# Side-chain changes in a nanobody modelled against a Facklamia RNase H type-1 domain-containing protein

The target is an RNase H type-1 domain-containing protein from Facklamia.

Target sequence: MLTIYMDAAFDPKTGEAGLAYVIIDGQSRQYNKYYCSKLMDNHQAEFVCLRQVLRDLLLVKSSLNQVLAIKTDSKIVADSFDKGYVKSNNYQAYLSEILQLADQFDLIFVTWLPEKKNRQADGLAKQALHRQGLVEVLS

Starting nanobody (VHH), numbered sequentially along the chain: EVQLVESGGGLVQPGRSLTLSCAASGSISSFNLMGWYRQAPGKQRELVAAIQDGKIFYADSVKGRFTISRDNAKNSIYLQMNSLRPEDTALYYCARFDLSGGGTAYWGQGTQVTVSS

Predicted starting complex, target first:
């Protein structure tokens, strides 16, 4: 079982976002930070973050047959993934790609948690937005 | 501490049916994913079926032949296995995954299913 905490930090003035996630595998803990730009809003940044989590995990063959428990403080992301549908046209393409990536895995659960329970991922996403430390730039 | 006890395995002929049972020592919540996994000799353990808060998942190899169900009053899950084939021969494990917090997985001891002509 892998537990993944994810978050995004979005700057509405610049359209820039920091994305981060933490993977917990028993006692092992890893994280990644990403920077991207030209996003429209904070919800889009959260969808891009989930897409990046799945893209990275697809490169790890052992993750495909594990239970993935992904935690987000974005209700729209959790609800949209659970239902396989999002009302807003702004997010439909992101969700469609996310669901297509998800089909490669045995079991994925995306569940909501309060923002105060997601502080490490939130802090890492803010670091990523300001390109603090090792941050991969998404094109 | 969670304990899982499987039962109902055995030796059967191809085309026959078996029902596996798994009793959990505690209540099953909406944060618990319950599942059946199997492992044949020399192969990796694979998902057979899983249930979480009314959502049901099946491996393609068993879809239409196997049915997972849950009895909340007995804290139990079941696997009805119909039209059994020799390739269904494996050690079958019950698993419980806590989807809340840091995540914990619990495994039963396994029950052997052998399908032989």
């Amino acid at each position: 079982m892998l537990t993944i905490y994810m978050d995004a930090a979005f700057d509405p003035k610049t359209g820039e976002a920091g994305l981060a996630y933490v993977i917990i595998d028993g006692q092992s803990r890893q994280y990644n930070k990403y920077y991207c730009s030209k996003l429209m809003d904070n919800h889009q940044a959260e969808f891009v973050c989930l897409r990046q989590v799945l893209r990275d995990l697809l490169l790890v063959k052992s993750s495909l047959n594990q239970v993935l428990a992904i935690k987000t403080d974005s209700k729209i992301v959790a609800d949209s993934f659970d239902k396989g549908y999002v009302k807003s046209n702004n997010y439909q393409a992101y969700l469609s790609e996310i669901l297509q990536l998800a089909d490669q895995f045995d079991l994925i659960f995306v569940t909501w948690l309060p923002e105060k329970k997601n502080r490490q991922a939130d802090g890492l996403a803010k670091q990523a937005l300001h390109r603090q430390g090792l941050v991969e730039v998404l094109s | 501490e969670v304990q899982l006890v499987e039962s109902g395995g055995g030796l059967v002929q191809p085309g026959r049916s078996l029902t596996l049972s798994c009793a959990a020592s505690g209540s099953i919540s909406s944060f618990n994913l319950m599942g059946w996994y199997r492992q044949a000799p020399g192969k990796q353990r694979e998902l057979v079926a899983a249930i979480q808060d009314g959502k049901i998942f099946y491996a393609d190899s068993v879809k239409g032949r196997f049915t997972i169900s849950r009895d909340n009053a007995k804290n139990s899950i079941y696997l009805q296995m119909n039209s059994l084939r020799p390739e269904d021969t494996a050690l079958y494990y019950c698993a419980r995954f806590d989807l809340s917090g840091g995540g914990t997985a619990y495994w039963g001891q396994g029950t052997q299913v052998t399908v032989s002509s």

All structures and shifts in binding described here are computational predictions rather than measurements.

## Step 1. K55S and F97V

The paired binder changes K55S in CDR2 and F97V in CDR3 are strongly disfavored by the calculation. In the starting design, which is the first template, K55 forms a salt bridge with target D82, and F97 rests against target M1 and V67. Serine removes the charge and valine shrinks the hydrophobic surface. Either loss could matter, but the variant cannot be placed reliably on the target, and the template is kept.

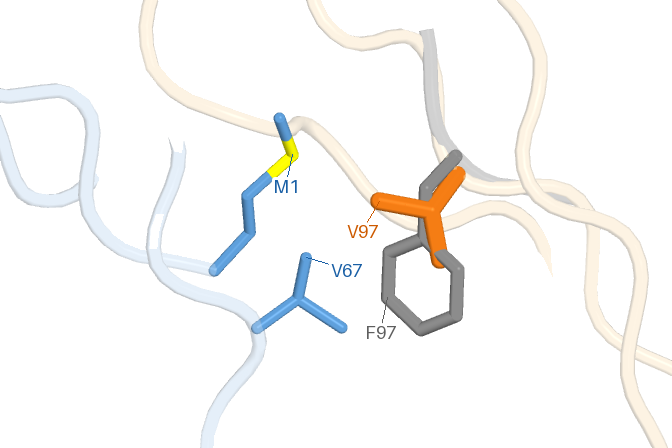
Binder change F97V is overlaid on the template pose, with the old side chain in gray, the new one in orange, and target M1 and V67 in blue. Throughout, dashed lines are the polar contacts of just the one model drawn; the description keeps to bonds found in a majority of the models.

## Step 2. F97I and D98F

Combining F97I and D98F in CDR3 is expected to reduce affinity sharply. Isoleucine replaces the ring that meets target M1 and V67, while phenylalanine adds bulk where D98 only grazes target M1. No dependable binding geometry emerges. An aromatic ring one position along apparently does not substitute for the original arrangement, although the effects of the two changes cannot be separated.

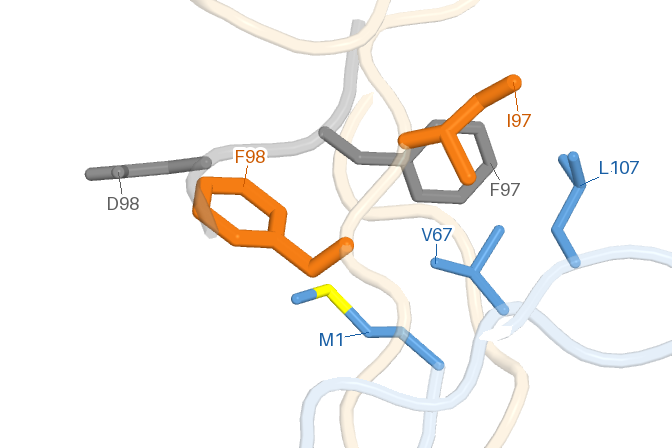
Binder changes F97I and D98F are superimposed on the template pose near target M1, V67 and L107.

## Step 3. Q52L

Q52L, in CDR2, is heavily disfavored by the calculation. Binder Q52 lies against target F109, and leucine would ordinarily suit such an aromatic neighbor. The variant nevertheless has no well-defined position on the target, so the contacts do not explain the result. Q52 stays in the template.

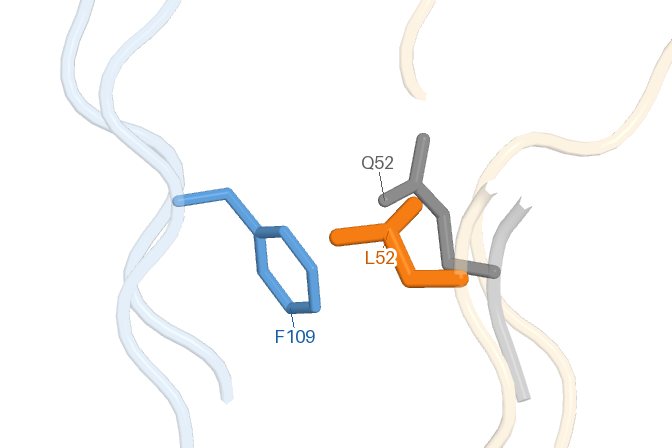
Binder change Q52L is laid onto the template pose beside target F109.

## Step 4. Q52Y

At the same position, Q52Y is expected to enhance affinity. Tyrosine keeps the contact with target F109, and binder A50 now also touches target L107. A broader, less polar side chain may cover this hydrophobic patch better than glutamine does and help CDR2 settle against it. The Y52 variant becomes the template.

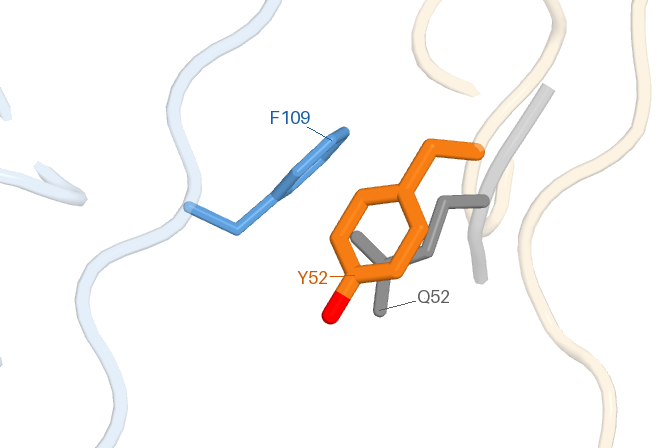
Binder change Q52Y is shown with target F109.

## Step 5. D98L and G102A

Together, D98L and G102A in CDR3 are expected to reduce affinity greatly. In the template, D98 has only marginal contact with target M1, whereas the G102 backbone hydrogen-bonds to target T3. The variant yields no trustworthy model of the complex. Losing the aspartate or restricting the glycine backbone might alter the loop's shape, and neither change is carried forward.

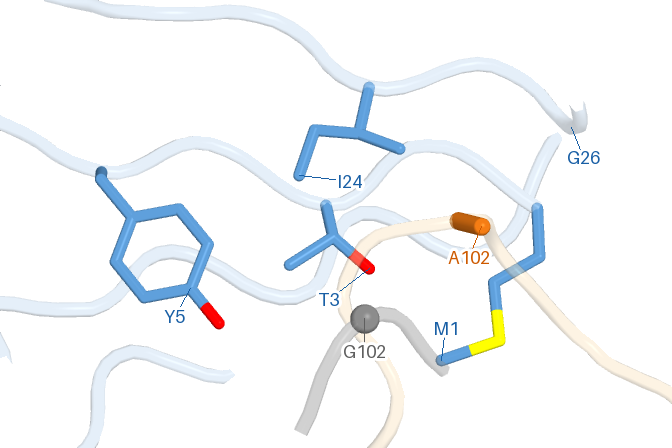
Binder change G102A is overlaid on the template pose among target M1, T3, Y5, I24 and G26.

## Step 6. S100D

The single CDR3 change S100D is strongly disfavored by the calculation. Although a negative charge could complement target K71, aspartate only brushes that lysine, as serine does. Meanwhile, the backbone hydrogen bonds from binder G101 to target K71 and from binder G102 to target T3 disappear, as does the contact of binder A50 with target L107. The loop seems to shift without gaining a salt bridge, and the template keeps S100.

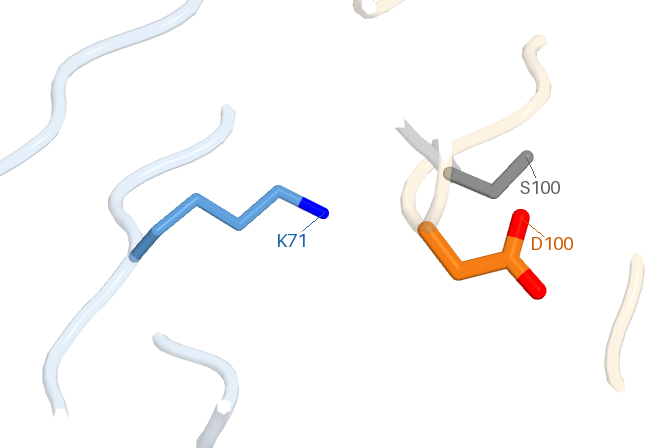
Binder change S100D is shown near target K71.

## Step 7. A50F

With A50F in CDR2, a large reduction in affinity is expected. The methyl group of A50 already reaches target L107, so there may be little room for a phenyl ring, however well it matches the hydrophobic surroundings. Crowding remains an inference, because the variant's placement is uncertain. Alanine is retained.

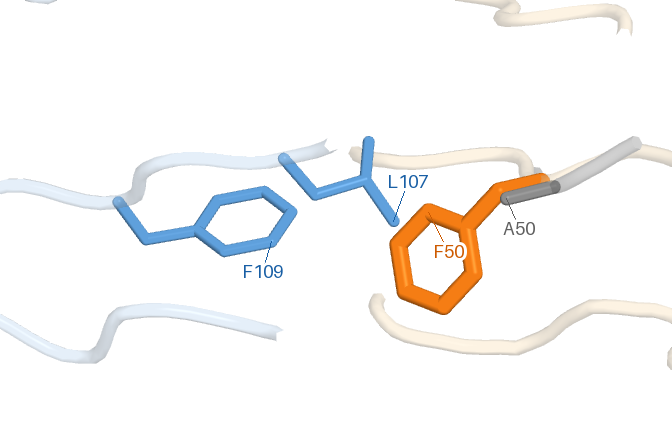
Binder change A50F appears with target L107 and F109.

## Step 8. L33I and L99D

L33I in CDR1 and L99D in CDR3 are, as a pair, heavily disfavored by the calculation. Binder L33 sits against target V67 and F109. Binder L99 contacts target M1 and F109, and its backbone hydrogen-bonds to target K71. No reliable complex is obtained after the changes. A charge in this nonpolar patch is plausibly costly, but the different branching of isoleucine may also contribute. Both leucines stay.

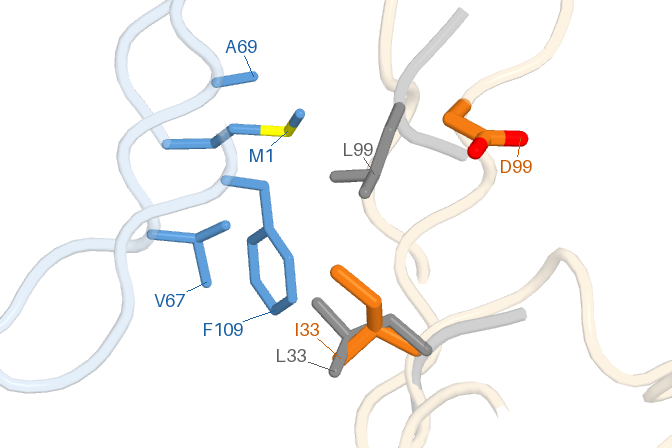
Binder changes L33I and L99D are superimposed on the template pose with target M1, V67, A69 and F109.

## Step 9. Y52Q and G103D

The CDR2 reversion Y52Q, combined with G103D in CDR3, is expected to reduce affinity substantially. Q52 still touches target F109, and D103 lies against target T3 and hydrogen-bonds to it, where glycine only skims target M1 and T3. However, binder L47 and A50 lose their respective contacts with target D106 and L107, and binder G101 loses its backbone bond to target K71. The local gain appears outweighed by these losses, which cannot be assigned to either change alone. The template stands.

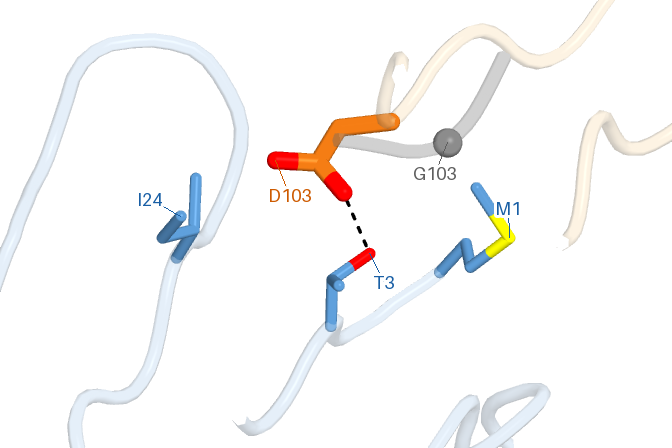
Binder change G103D is drawn with target M1, T3 and I24.

## Step 10. S100D and G102E

The CDR3 combination of S100D and G102E is favored by the calculation. E102 preserves the backbone hydrogen bond to target T3, while its side chain runs along target I24 and forms a salt bridge with target R29. D100 remains at the fringe of target K71. Because S100D alone is strongly disfavored on the same template in step 6, the gain points to G102E, whose methylene groups and terminal carboxylate suit this mixed nonpolar and basic surface. Both changes enter the template.

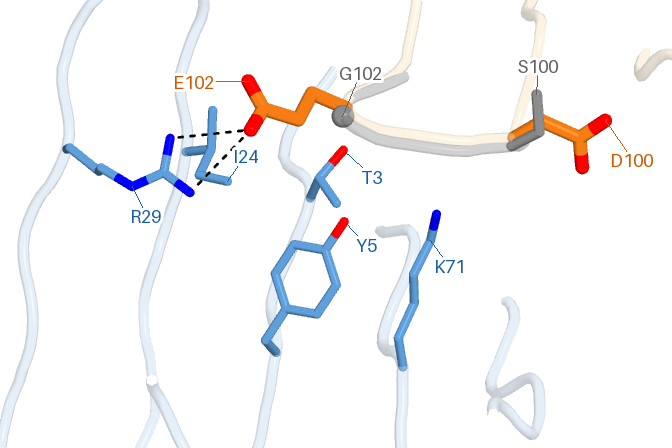
Binder changes S100D and G102E are shown with target T3, Y5, I24, R29 and K71.

## Step 11. F31L

F31L in CDR1 leaves the predicted affinity essentially unchanged. Neither side chain makes a persistent contact with the target, which may explain the tolerance. In CDR3, binder D100 gains a backbone hydrogen bond to target K71, and binder E102 trades its backbone bond to target T3 for a hydrogen bond to target Y5. With no net advantage, F31 is kept.

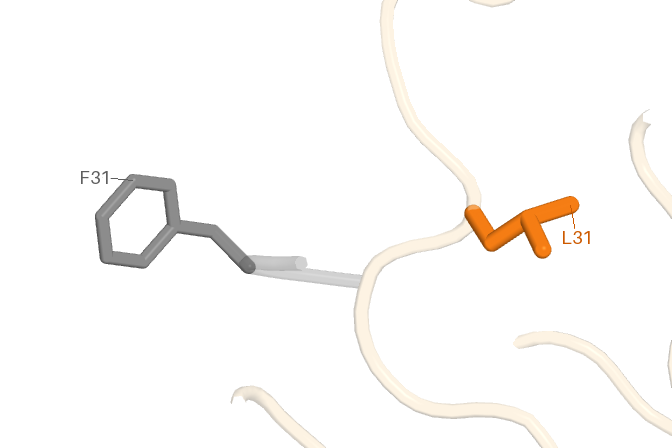
Binder change F31L is shown with the template laid onto the new pose and no target residue close enough to draw.

## Step 12. F97L and G103T

Introducing F97L and G103T into CDR3 is expected to reduce affinity severely. Leucine offers target M1 and V67 less surface than phenylalanine, and threonine adds a branched side chain where glycine lightly approaches target M1 and T3. The variant has no convincing bound arrangement and is set aside. As in steps 1 and 2, replacing F97 accompanies a large penalty, but a second change again obscures the cause.

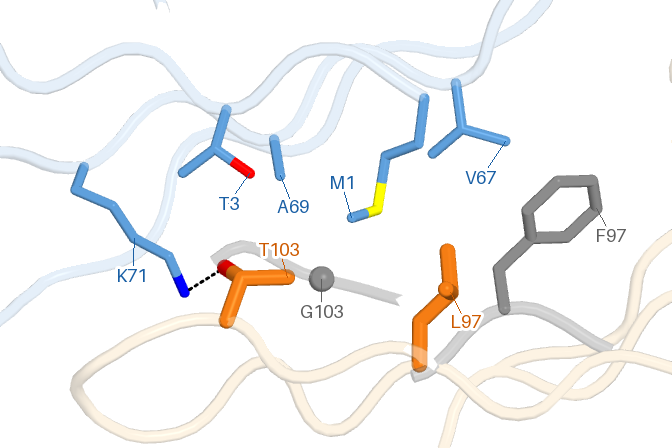
Binder changes F97L and G103T appear alongside target M1, T3, V67, A69 and K71.

## Step 13. E102D

E102D, which shortens the acidic CDR3 side chain, is disfavored by the calculation. The salt bridge with target R29 and the backbone bond to target T3 are lost, leaving only glancing contact with target T3 and I24. A new backbone bond from binder D100 to target K71 does not appear to compensate. With the loop positioned as it is here, the extra reach of glutamate seems useful, and E102 remains.

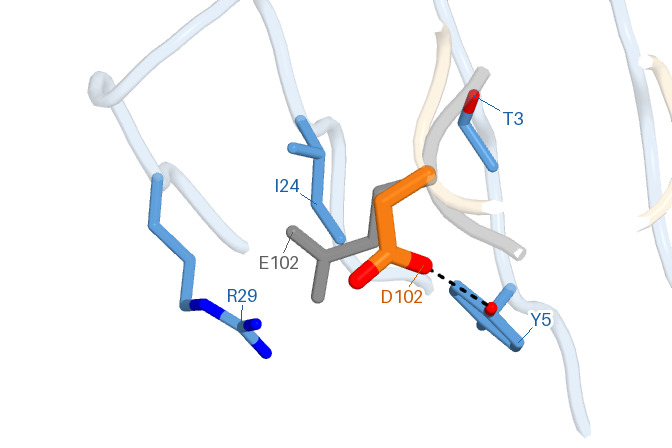
Binder change E102D is shown with target T3, Y5, I24 and R29.

## Step 14. Y52L

The CDR2 change Y52L is expected to enhance affinity. Leucine maintains the contact with target F109, and binder F31 now meets target T111, perhaps because the smaller residue lets CDR1 approach. Leucine at this position is strongly disfavored in step 3, where the binder lacks D100 and E102. Its value therefore seems to depend on CDR3, possibly on how firmly that loop is anchored. The L52 variant becomes the template.

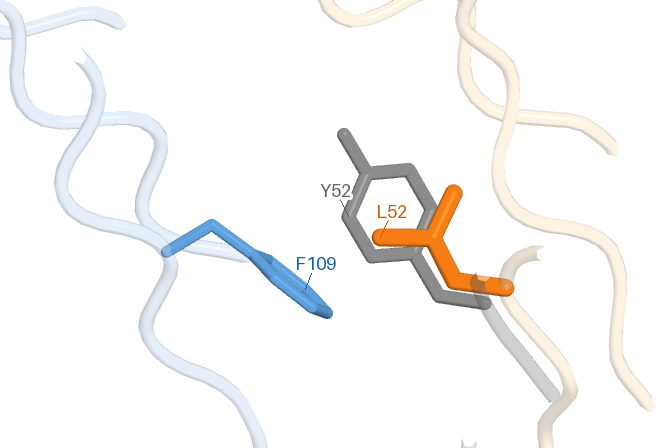
Binder change Y52L is drawn beside target F109.

## Step 15. G101L

G101L in CDR3 is strongly disfavored by the calculation. The G101 backbone hydrogen-bonds to target Y5, whereas L101 makes no consistent target contact. Binder E102 also loses its backbone bond to target T3, and framework residue L47 parts from target D106. Glycine probably permits a loop conformation that a bulky residue disturbs, and the change is not retained.

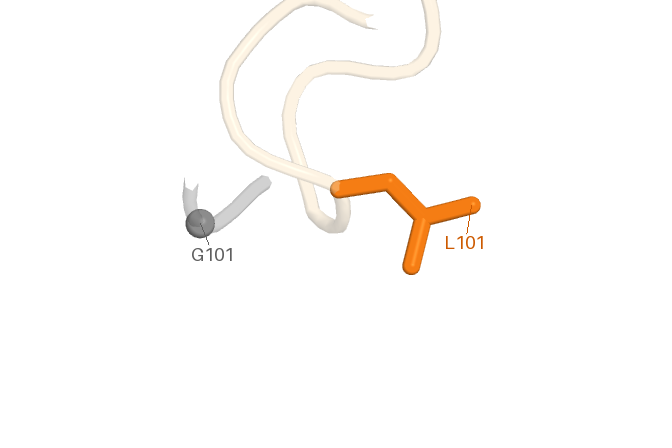
Binder change G101L is shown with the template overlaid on the new pose and no target residue within drawing range.

## Step 16. G101P

For G101P, the expected reduction in affinity is large. Proline has no backbone amide hydrogen and tightly restricts the chain's geometry, either of which could interfere with the hydrogen bond that G101 makes to target Y5. The modelled complex is too uncertain to show which applies. The template is unchanged.

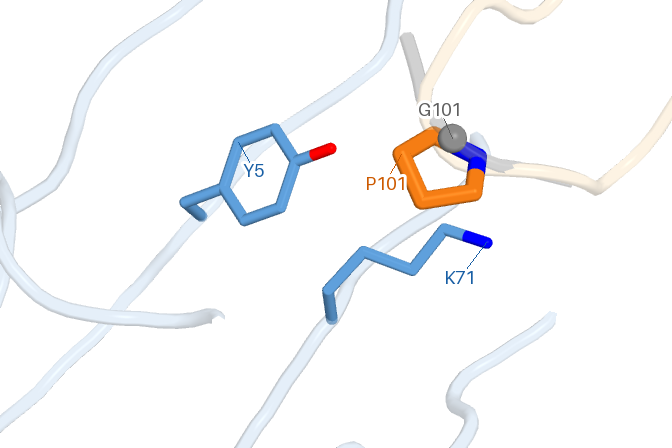
Binder change G101P is laid onto the template pose near target Y5 and K71.

## Step 17. E102D

On the template that now carries L52, E102D is about neutral in the calculation. Aspartate keeps the backbone bond to target T3, the contact with target I24 and the salt bridge with target R29, and adds a hydrogen bond to target Y5. Binder L47 and L99 lose their respective contacts with target D106 and M1. The contrast with step 13 suggests that the shorter acid can reach when the binder sits a little differently. E102 is kept.

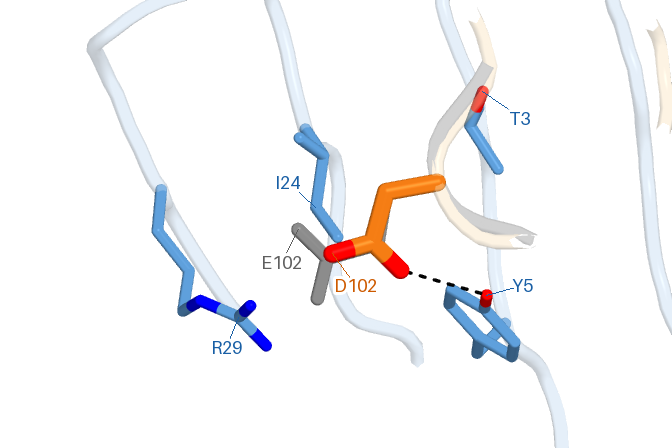
Binder change E102D appears among target T3, Y5, I24 and R29.

## Step 18. G101A

G101A is expected to reduce affinity. Alanine loses the backbone bond to target Y5 and only grazes target M1, T3 and K71. The loop rearranges, so that binder E102 contacts and hydrogen-bonds to target Y5 while binder G103 takes over the backbone bond to target T3. These replacements may soften the loss relative to leucine or proline, but even a methyl group seems unwelcome, and glycine stays.

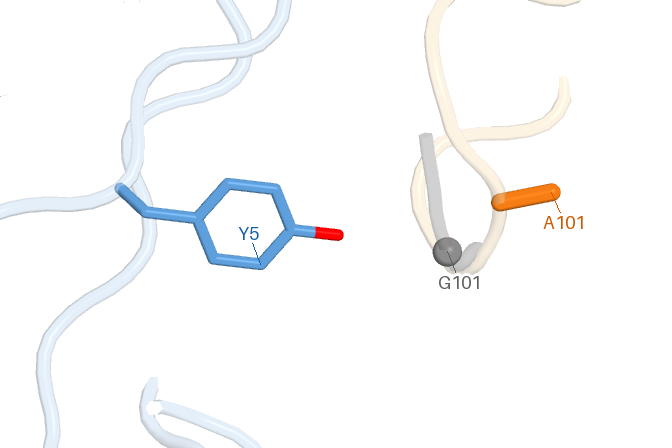
Binder change G101A is shown next to target Y5.

## Final design and target preferences

The best design overall is the template from step 14. It differs from the starting nanobody by Q52L, S100D and G102E, and is strongly favored over it by the calculation, with a confidently modelled interface.

Final sequence: EVQLVESGGGLVQPGRSLTLSCAASGSISSFNLMGWYRQAPGKQRELVAAILDGKIFYADSVKGRFTISRDNAKNSIYLQMNSLRPEDTALYYCARFDLDGEGTAYWGQGTQVTVSS

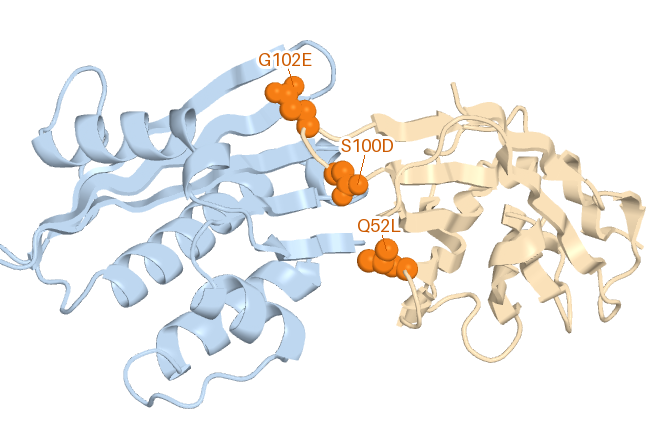
The whole final complex is shown with the target in pale blue, the binder in pale orange, and the side chains that differ from the start as orange spheres.

The predictions favor a binder that covers the hydrophobic strand residues V67, L107 and F109 of the target, along with its M1, with nonpolar side chains. Binder L33, L52, F57 and L99 surround target F109, binder L47 and F57 meet target L107, and binder F97 covers target M1 and V67. At binder position 52, tyrosine is preferred to glutamine with the starting CDR3, while leucine is favored only once D100 and E102 are present.

Charges appear to suit positions where they reach a partner, as binder K55 does with target D82 and binder E102 with target R29. Aspartate at 102 matches glutamate alongside L52 but not Y52, and binder D100 has no demonstrated benefit of its own. The backbone of binder residues 99, 101 and 102 hydrogen-bonds to target K71, Y5 and T3, respectively, with glycine preferred at 101 over every replacement tried.

The predictions argue most directly against a side chain at binder position 101 and a bulky ring at position 50. Less certainly, since the evidence comes from paired changes, they also argue against shrinking F97, removing the charge of K55 or placing an acid at position 99.